The target is the N1R/p28-like protein from Betaentomopoxvirus.

Target sequence: MHYIILSSIECIPINESYWYYIIDDNIKFIIDKNNGFINATHLCKIYKKNIKCWFKKYIKINDCKDYYYKNNKIHANNLIYGIYIHKWLLLDLISWISVDLDKLYYMIQNDYYYD

Starting nanobody, numbered sequentially rather than by an antibody scheme: EVQLQASGGGLVQAGGSLRLSCAASGRTDDILPVAWFRQAPGKEREFVTAIFVTGGRPSYTDSVKGRFTISRDNAKNTVYLEMNSLKPEDTAVYYCATQLRGRPGPYNRPEHMDYWGQGTQVTVSS

Here is the predicted structure of the unmutated complex.
Amino acid sequence: MHYIILSSIECIPINESYWYYIIDDNIKFIIDKNNGFINATHLCKIYKKNIKCWFKKYIKINDCKDYYYKNNKIHANNLIYGIYIHKWLLLDLISWISVDLDKLYYMIQNDYYYD
Amino acid sequence: EVQLQASGGGLVQAGGSLRLSCAASGRTDDILPVAWFRQAPGKEREFVTAIFVTGGRPSYTDSVKGRFTISRDNAKNTVYLEMNSLKPEDTAVYYCATQLRGRPGPYNRPEHMDYWGQGTQVTVSS
């Protein structure tokens, strides 16, 4: 049985480029629709983690420069602001957060965030 | 500075079972997945399975799903691969490998692995 097919997935456009997802009324994340990068700042905030700590501790800047970007745009609810990461850094991030985010991981790795 | 030691290979008849071990030593706090690859004679290394140090569901290539089970013992820094219902096409040298944390890359491609164990031969006779 495919793991993600049994899940309730809600998708809410923030604007034309950024979409807000909710899996099983529980796992919440934001994707840049144009490239599939995930808002790591927002994800860390939900689980009361500081993304700068993860960057300082684990991220090899020279190896990763093309695999993240910072979006400085401010919106009323600040959902879009933050550091966006490529799916190849997601496993490292969710391992550091240390919460069961397997459904997010499978969704992103299989490009199931299209709706 | 991570060393991986794969062991537990051997010769078995088709339908038999083996358990492989991959013991990690050195700076084991800096690695993320432990993956098994295999290489049959004249072929490239192919992904078999991976387990992640922080939990989550293991990943398996389709040809081994339901027959192979990967697990880990964090106290021993050791990953196990239980291979059941072995087939002659499972014959290969089996390698464990890992990725350093903080480096981008998929967990199931040989070219993105930072450390490799020496192989252990698995031979399944018909």

All structures here are computed, and the effects on binding are predictions that no experiment has tested.

The first design makes the mutation R101W in the nanobody's CDR3 and is predicted to bind more weakly, so the starting sequence remains the working design. Arg101 lies against target Tyr58 and Asp92, forming a salt bridge with the aspartate and a hydrogen bond to its backbone. Tryptophan has no positive charge to offer Asp92, which may be why the variant cannot be placed reliably on the target.

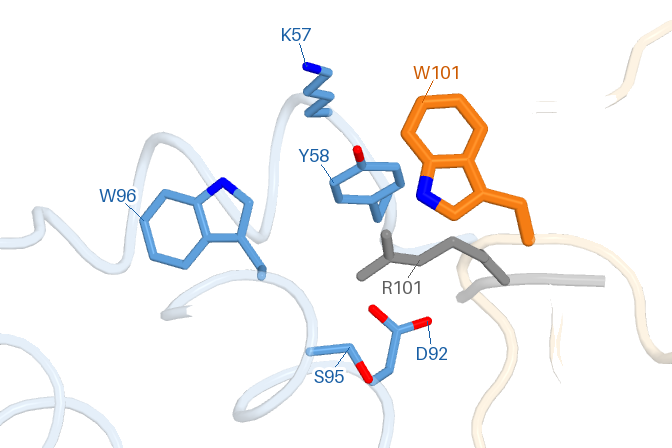
R101W near target Tyr58, Asp92 and Trp96, with the old side chain gray, the new one orange and the target's residues blue. These views use one predicted model apiece and draw its polar contacts as dashes; some don't hold up in repeat predictions, and the text doesn't count them.

F52V, in CDR2, ranks higher and becomes the working design. Phe52 rests on target Leu91, whereas the valine rests on target Tyr105. A smaller hydrophobic side chain may fit more easily beside these helical residues, though the change of partner alone does not explain the gain.

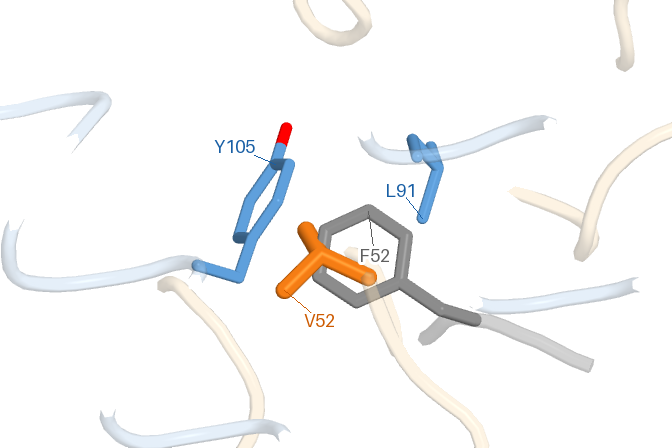
F52V beside target Leu91 and Tyr105.

G102L, in CDR3, comes out far behind in the prediction. The backbone of Gly102 hydrogen-bonds to target Asp92, and with leucine there is no dependable model of the complex. Glycine allows close approaches and backbone angles that other residues resist, and the loop may need either.

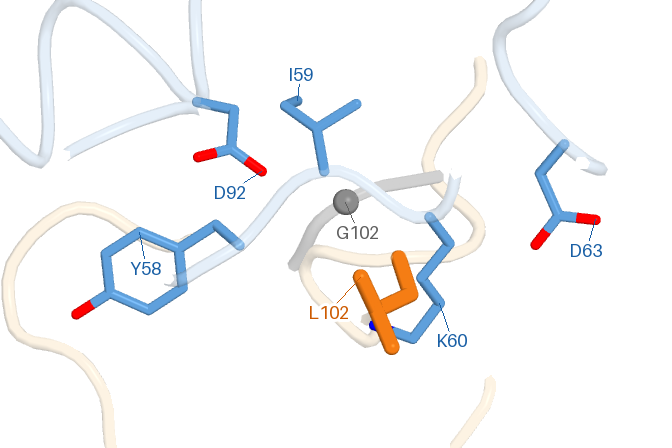
G102L among target Tyr58, Lys60, Asp63 and Asp92.

The next design combines L32F in CDR1, R57Y in CDR2 and R103Y in CDR3, and is far inferior by the score. In the working design, Leu32 sits against target Leu91 and Asp92, Arg57 hydrogen-bonds to target Tyr3 and through its backbone to Asp102, and Arg103 only grazes the surface. The new aromatic rings may crowd the interface, but their placement is uncertain and none can be blamed individually.

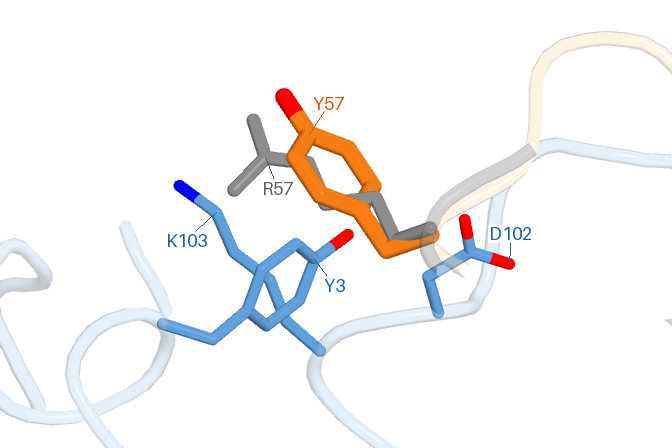
R57Y near target Tyr3, Asp102 and Lys103.

D29S in CDR1, G56D in CDR2 and P104A in CDR3 together rank far lower, leaving the binding mode unresolved. Asp29 makes little contact, but Pro104 nestles among target Asp63, Cys64, Tyr67 and Leu89, a space that alanine would fill less well. The Gly56 backbone bonds to target Asp102, so an aspartate there could bring like charges together. Either effect might contribute.

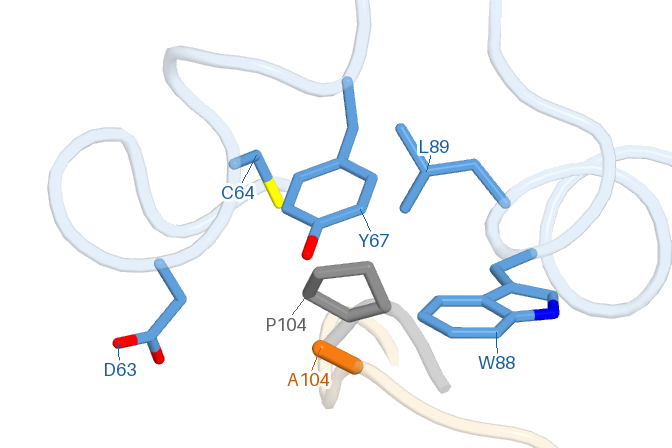
P104A among target Asp63, Cys64, Tyr67 and Leu89.

G56A alone is predicted to bind much more weakly. Adding just a methyl group where the CDR2 backbone meets target Asp102 leaves no convincing complex. This suggests that losing the glycine could have hurt the previous design regardless of charge.

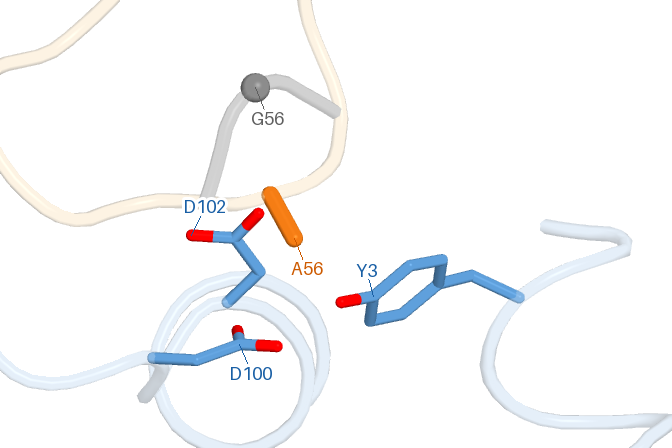
G56A near target Tyr3, Asp100 and Asp102.

R101F, in CDR3, falls far behind in the prediction. In the working design, Arg101 contacts target Tyr58 and Trp96 and bonds through its backbone to Lys60, while still gripping Asp92. Phenylalanine cannot supply the side chain's polar interactions, a likely reason that the variant finds no clear position.

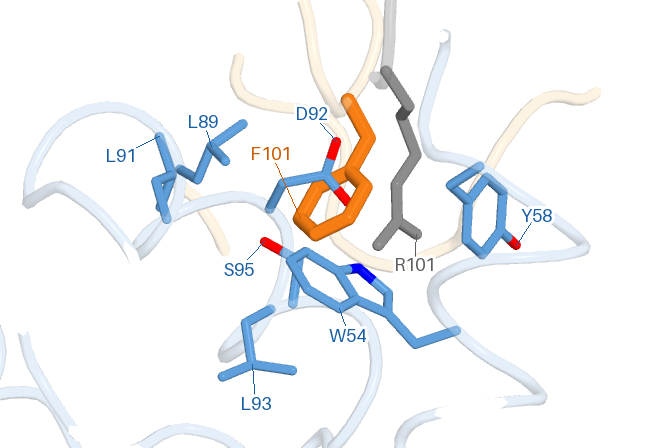
R101F among target Tyr58, Leu91, Asp92 and Ser95.

G55Y, in CDR2, ranks about level with the working design and is not kept. Gly55 makes a backbone hydrogen bond to target Asp102. Tyrosine instead spreads over target Ile94 and the stretch from Ser98 to Asp102, bonding to the Ser98 backbone. Nearby, nanobody Val52 gains contact with target Leu91, and Thr54 a hydrogen bond to target Ser95. The contacts do not explain why this brings no benefit, but they show that a larger interface need not rank higher.

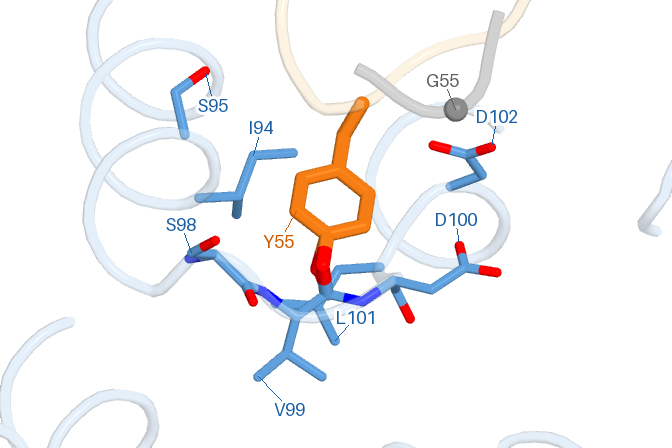
G55Y alongside target Ile94, Ser98, Val99 and Asp102.

G102P, in CDR3, is far inferior by the score and yields no trustworthy arrangement. Proline restricts the backbone and lacks an amide hydrogen, so it is probably ill suited to a position where glycine's backbone bonds to target Asp92.

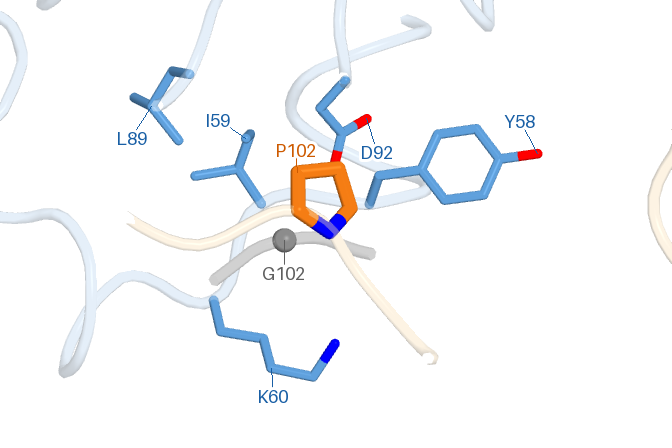
G102P near target Tyr58, Lys60 and Asp92.

Pairing D29P in CDR1 with G105S in CDR3 gives a design that ranks far lower. Asp29 only brushes target Tyr58, as Gly105 does target Trp88, and the variant's contacts cannot be established. Such light contacts do not explain the loss, although either mutation could alter loop shape.

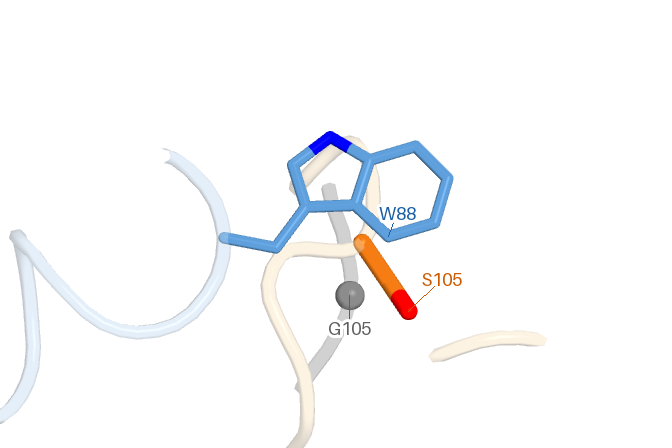
G105S beside target Trp88.

P33V, in CDR1, is predicted to bind more tightly and joins F52V in the working design. Proline skims target Ser95 and valine skims Leu91, so the direct contact stays marginal. Elsewhere, nanobody Val52 and Tyr107 settle against target Leu91, and Thr54 gains a hydrogen bond to target Ser95. Removing the rigid proline may let the neighboring loops seat better.

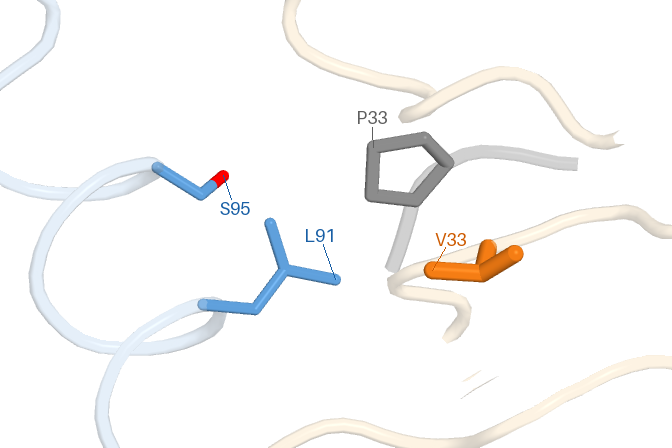
P33V near target Leu91 and Ser95.

R101Y with Y107W, both in CDR3, comes out far behind in the prediction, with no well-defined binding mode. Tyrosine cannot reproduce the salt bridge from Arg101 to target Asp92, and tryptophan adds bulk where Tyr107 meets target Leu91 and Tyr105. The earlier results suggest that losing the arginine could suffice, so Y107W cannot be judged separately.

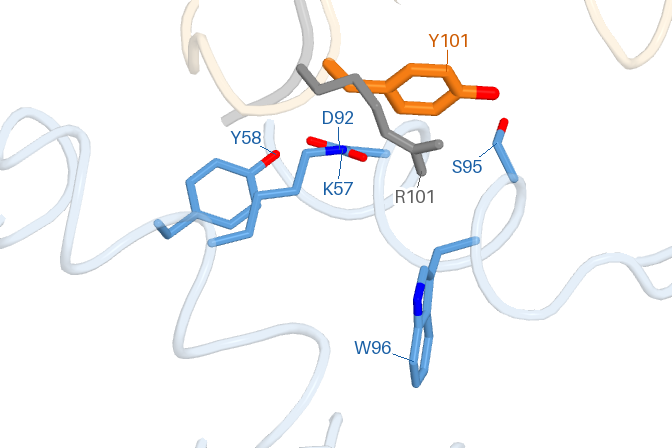
R101Y among target Tyr58, Asp92, Ser95 and Trp96.

A design carrying R57K in CDR2 with G102S and Y107V in CDR3 is predicted to bind much more weakly. Arg57 has only slight contact with target Asp102 at this stage, while Gly102 bonds to target Asp92 and Tyr107 covers target Leu91 and Tyr105. The new residues cannot be located with confidence. Replacing the glycine is a plausible cause, though losing the aromatic ring may also matter.

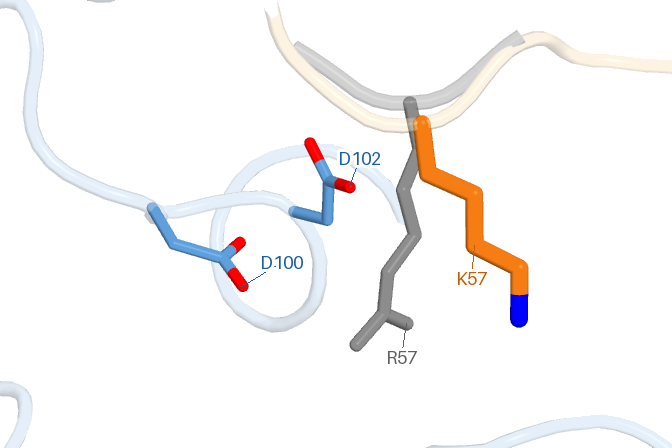
R57K near target Asp100 and Asp102.

P58T in CDR2 with P106E in CDR3 is superior by the score, and both mutations enter the working design. Pro58 has no consistent partner and threonine just reaches target Met1, while Glu106 leans on target Trp88 as the proline did. Elsewhere in the nanobody, Arg57 gains a salt bridge to target Asp102, Gly102 a backbone hydrogen bond to target Lys60, and Arg103 contact with target Asp63, although Thr54 loses its bond to target Ser95. Greater backbone freedom may allow this rearrangement, but the credit cannot be divided between the mutations.

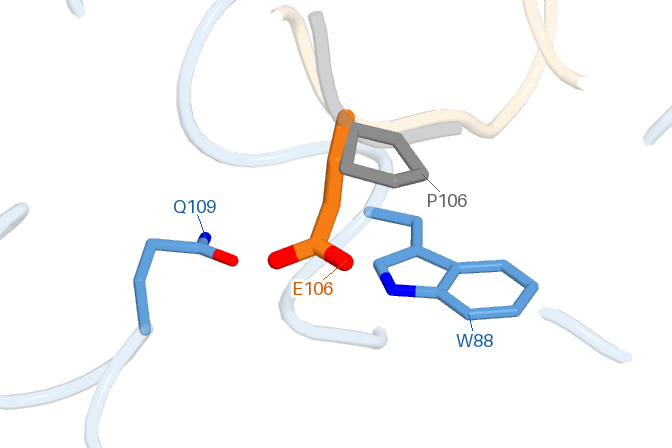
P106E beside target Trp88 and Gln109.

G102A and G105A, together in CDR3, rank far lower. These glycines now hydrogen-bond, backbone to backbone, with target Lys60 and Trp88 respectively. The alanine variant gives no reliable complex, perhaps because such close pairing leaves no room for a methyl group at one or both sites.

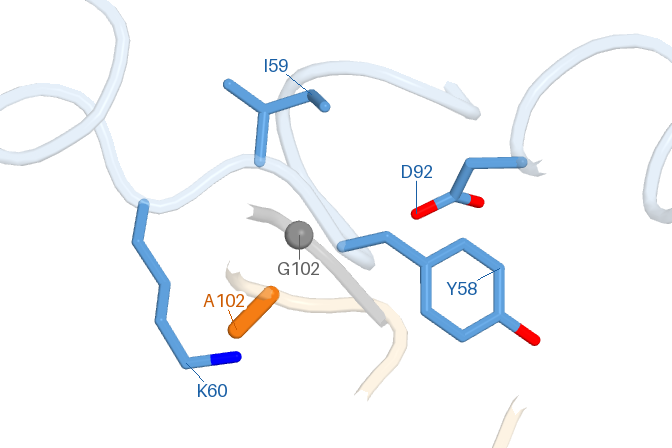
G102A near target Tyr58, Ile59, Lys60 and Asp92.

The CDR3 mutations R103H, E106Q and D114H come out ahead in the prediction and are all carried forward. His103 stays against target Lys60 and replaces arginine's salt bridge to target Asp63 with a hydrogen bond, possibly easing repulsion beside the lysine. Gln106 keeps the contact with target Trp88 and adds hydrogen bonds to it and to target Gln109, as suits an amide that can both donate and accept. Position 114 has no stable contact before or after. The gain belongs to the set, and comes despite nanobody Arg101 losing its backbone bond to Lys60 and Pro104 its contact with target Leu89.

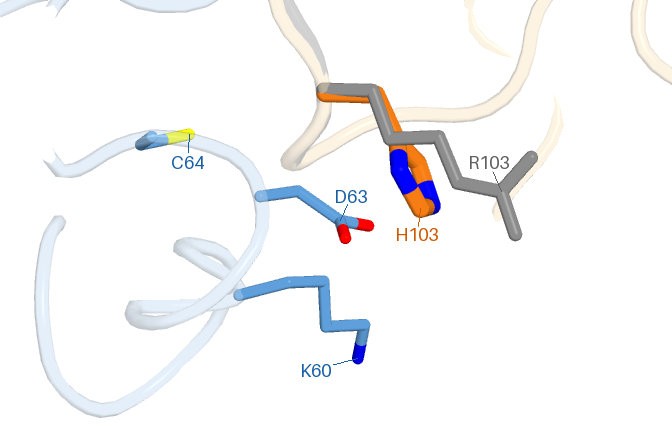
R103H near target Lys60, Asp63 and Cys64.

G102Y, in CDR3, is far inferior by the score. Tyrosine lies against target Lys57, Tyr58 and Ile61, and its backbone still bonds to Asp92 but trades Lys60 for Tyr58. Its neighbors appear to pay for this: Arg101 loses its contact with target Tyr58 and its bond to the Asp92 backbone, and His103 comes away from target Lys60.

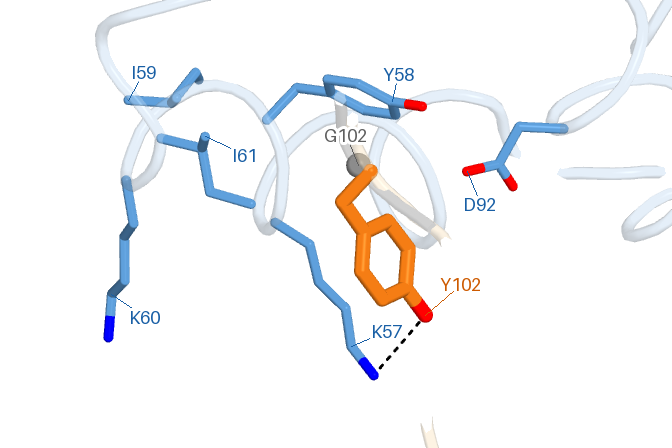
G102Y among target Lys57, Tyr58, Lys60, Ile61 and Asp92.

R101F, now made in the current working design, is predicted to bind much more weakly. The ring fits against target Tyr58, Asp92 and Ser95, but arginine's salt bridge and hydrogen bond to Asp92 are gone, as is the bond from nanobody Gln106 to target Trp88. Pro104 regains target Cys64 and Leu89, yet packing apparently cannot make up for the polar interactions.

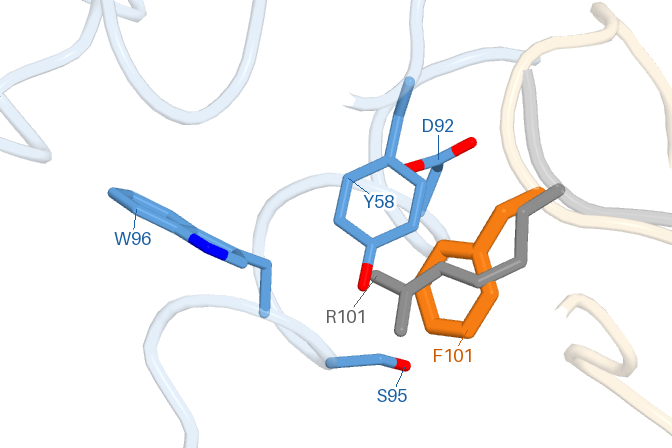
R101F near target Tyr58, Asp92, Ser95 and Trp96.

The best design overall carries P33V, F52V, P58T, R103H, P106Q and D114H. It ranks far higher than the start, and its interface is modeled with confidence.

Final sequence: EVQLQASGGGLVQAGGSLRLSCAASGRTDDILVVAWFRQAPGKEREFVTAIVVTGGRTSYTDSVKGRFTISRDNAKNTVYLEMNSLKPEDTAVYYCATQLRGHPGQYNRPEHMHYWGQGTQVTVSS

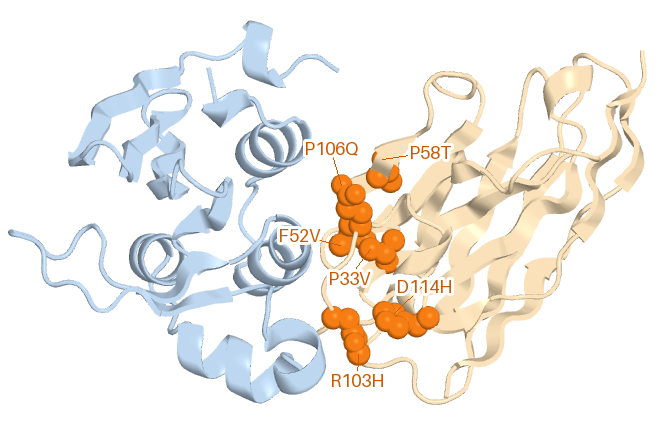
The whole final complex, with the target pale blue, the nanobody pale orange and the side chains that differ from the start as orange spheres.

Against this target, the predictions favor an interface carried by CDR3. They call for arginine at nanobody position 101 to pair with target Asp92, and glycine at 102 to bring the backbone against target Lys60 and Asp92. With less direct support, they favor hydrogen-bonding side chains at 103 for target Asp63 and at 106 for target Trp88 and Gln109, along with Pro104 against target Tyr67, Gly105 and His112 at Trp88, and Tyr107 on target Tyr105.

In the other loops, the favored design covers target Leu91 with the aliphatic Leu32 and Val52, sets Thr54 on target Ser95, pairs Arg57 with target Asp102 and keeps Gly56. Replacing proline is favored at 33, and jointly at 58 and 106. The predictions argue most strongly against aromatic replacements for Arg101 and against adding a side chain at nanobody Gly102 or Gly56.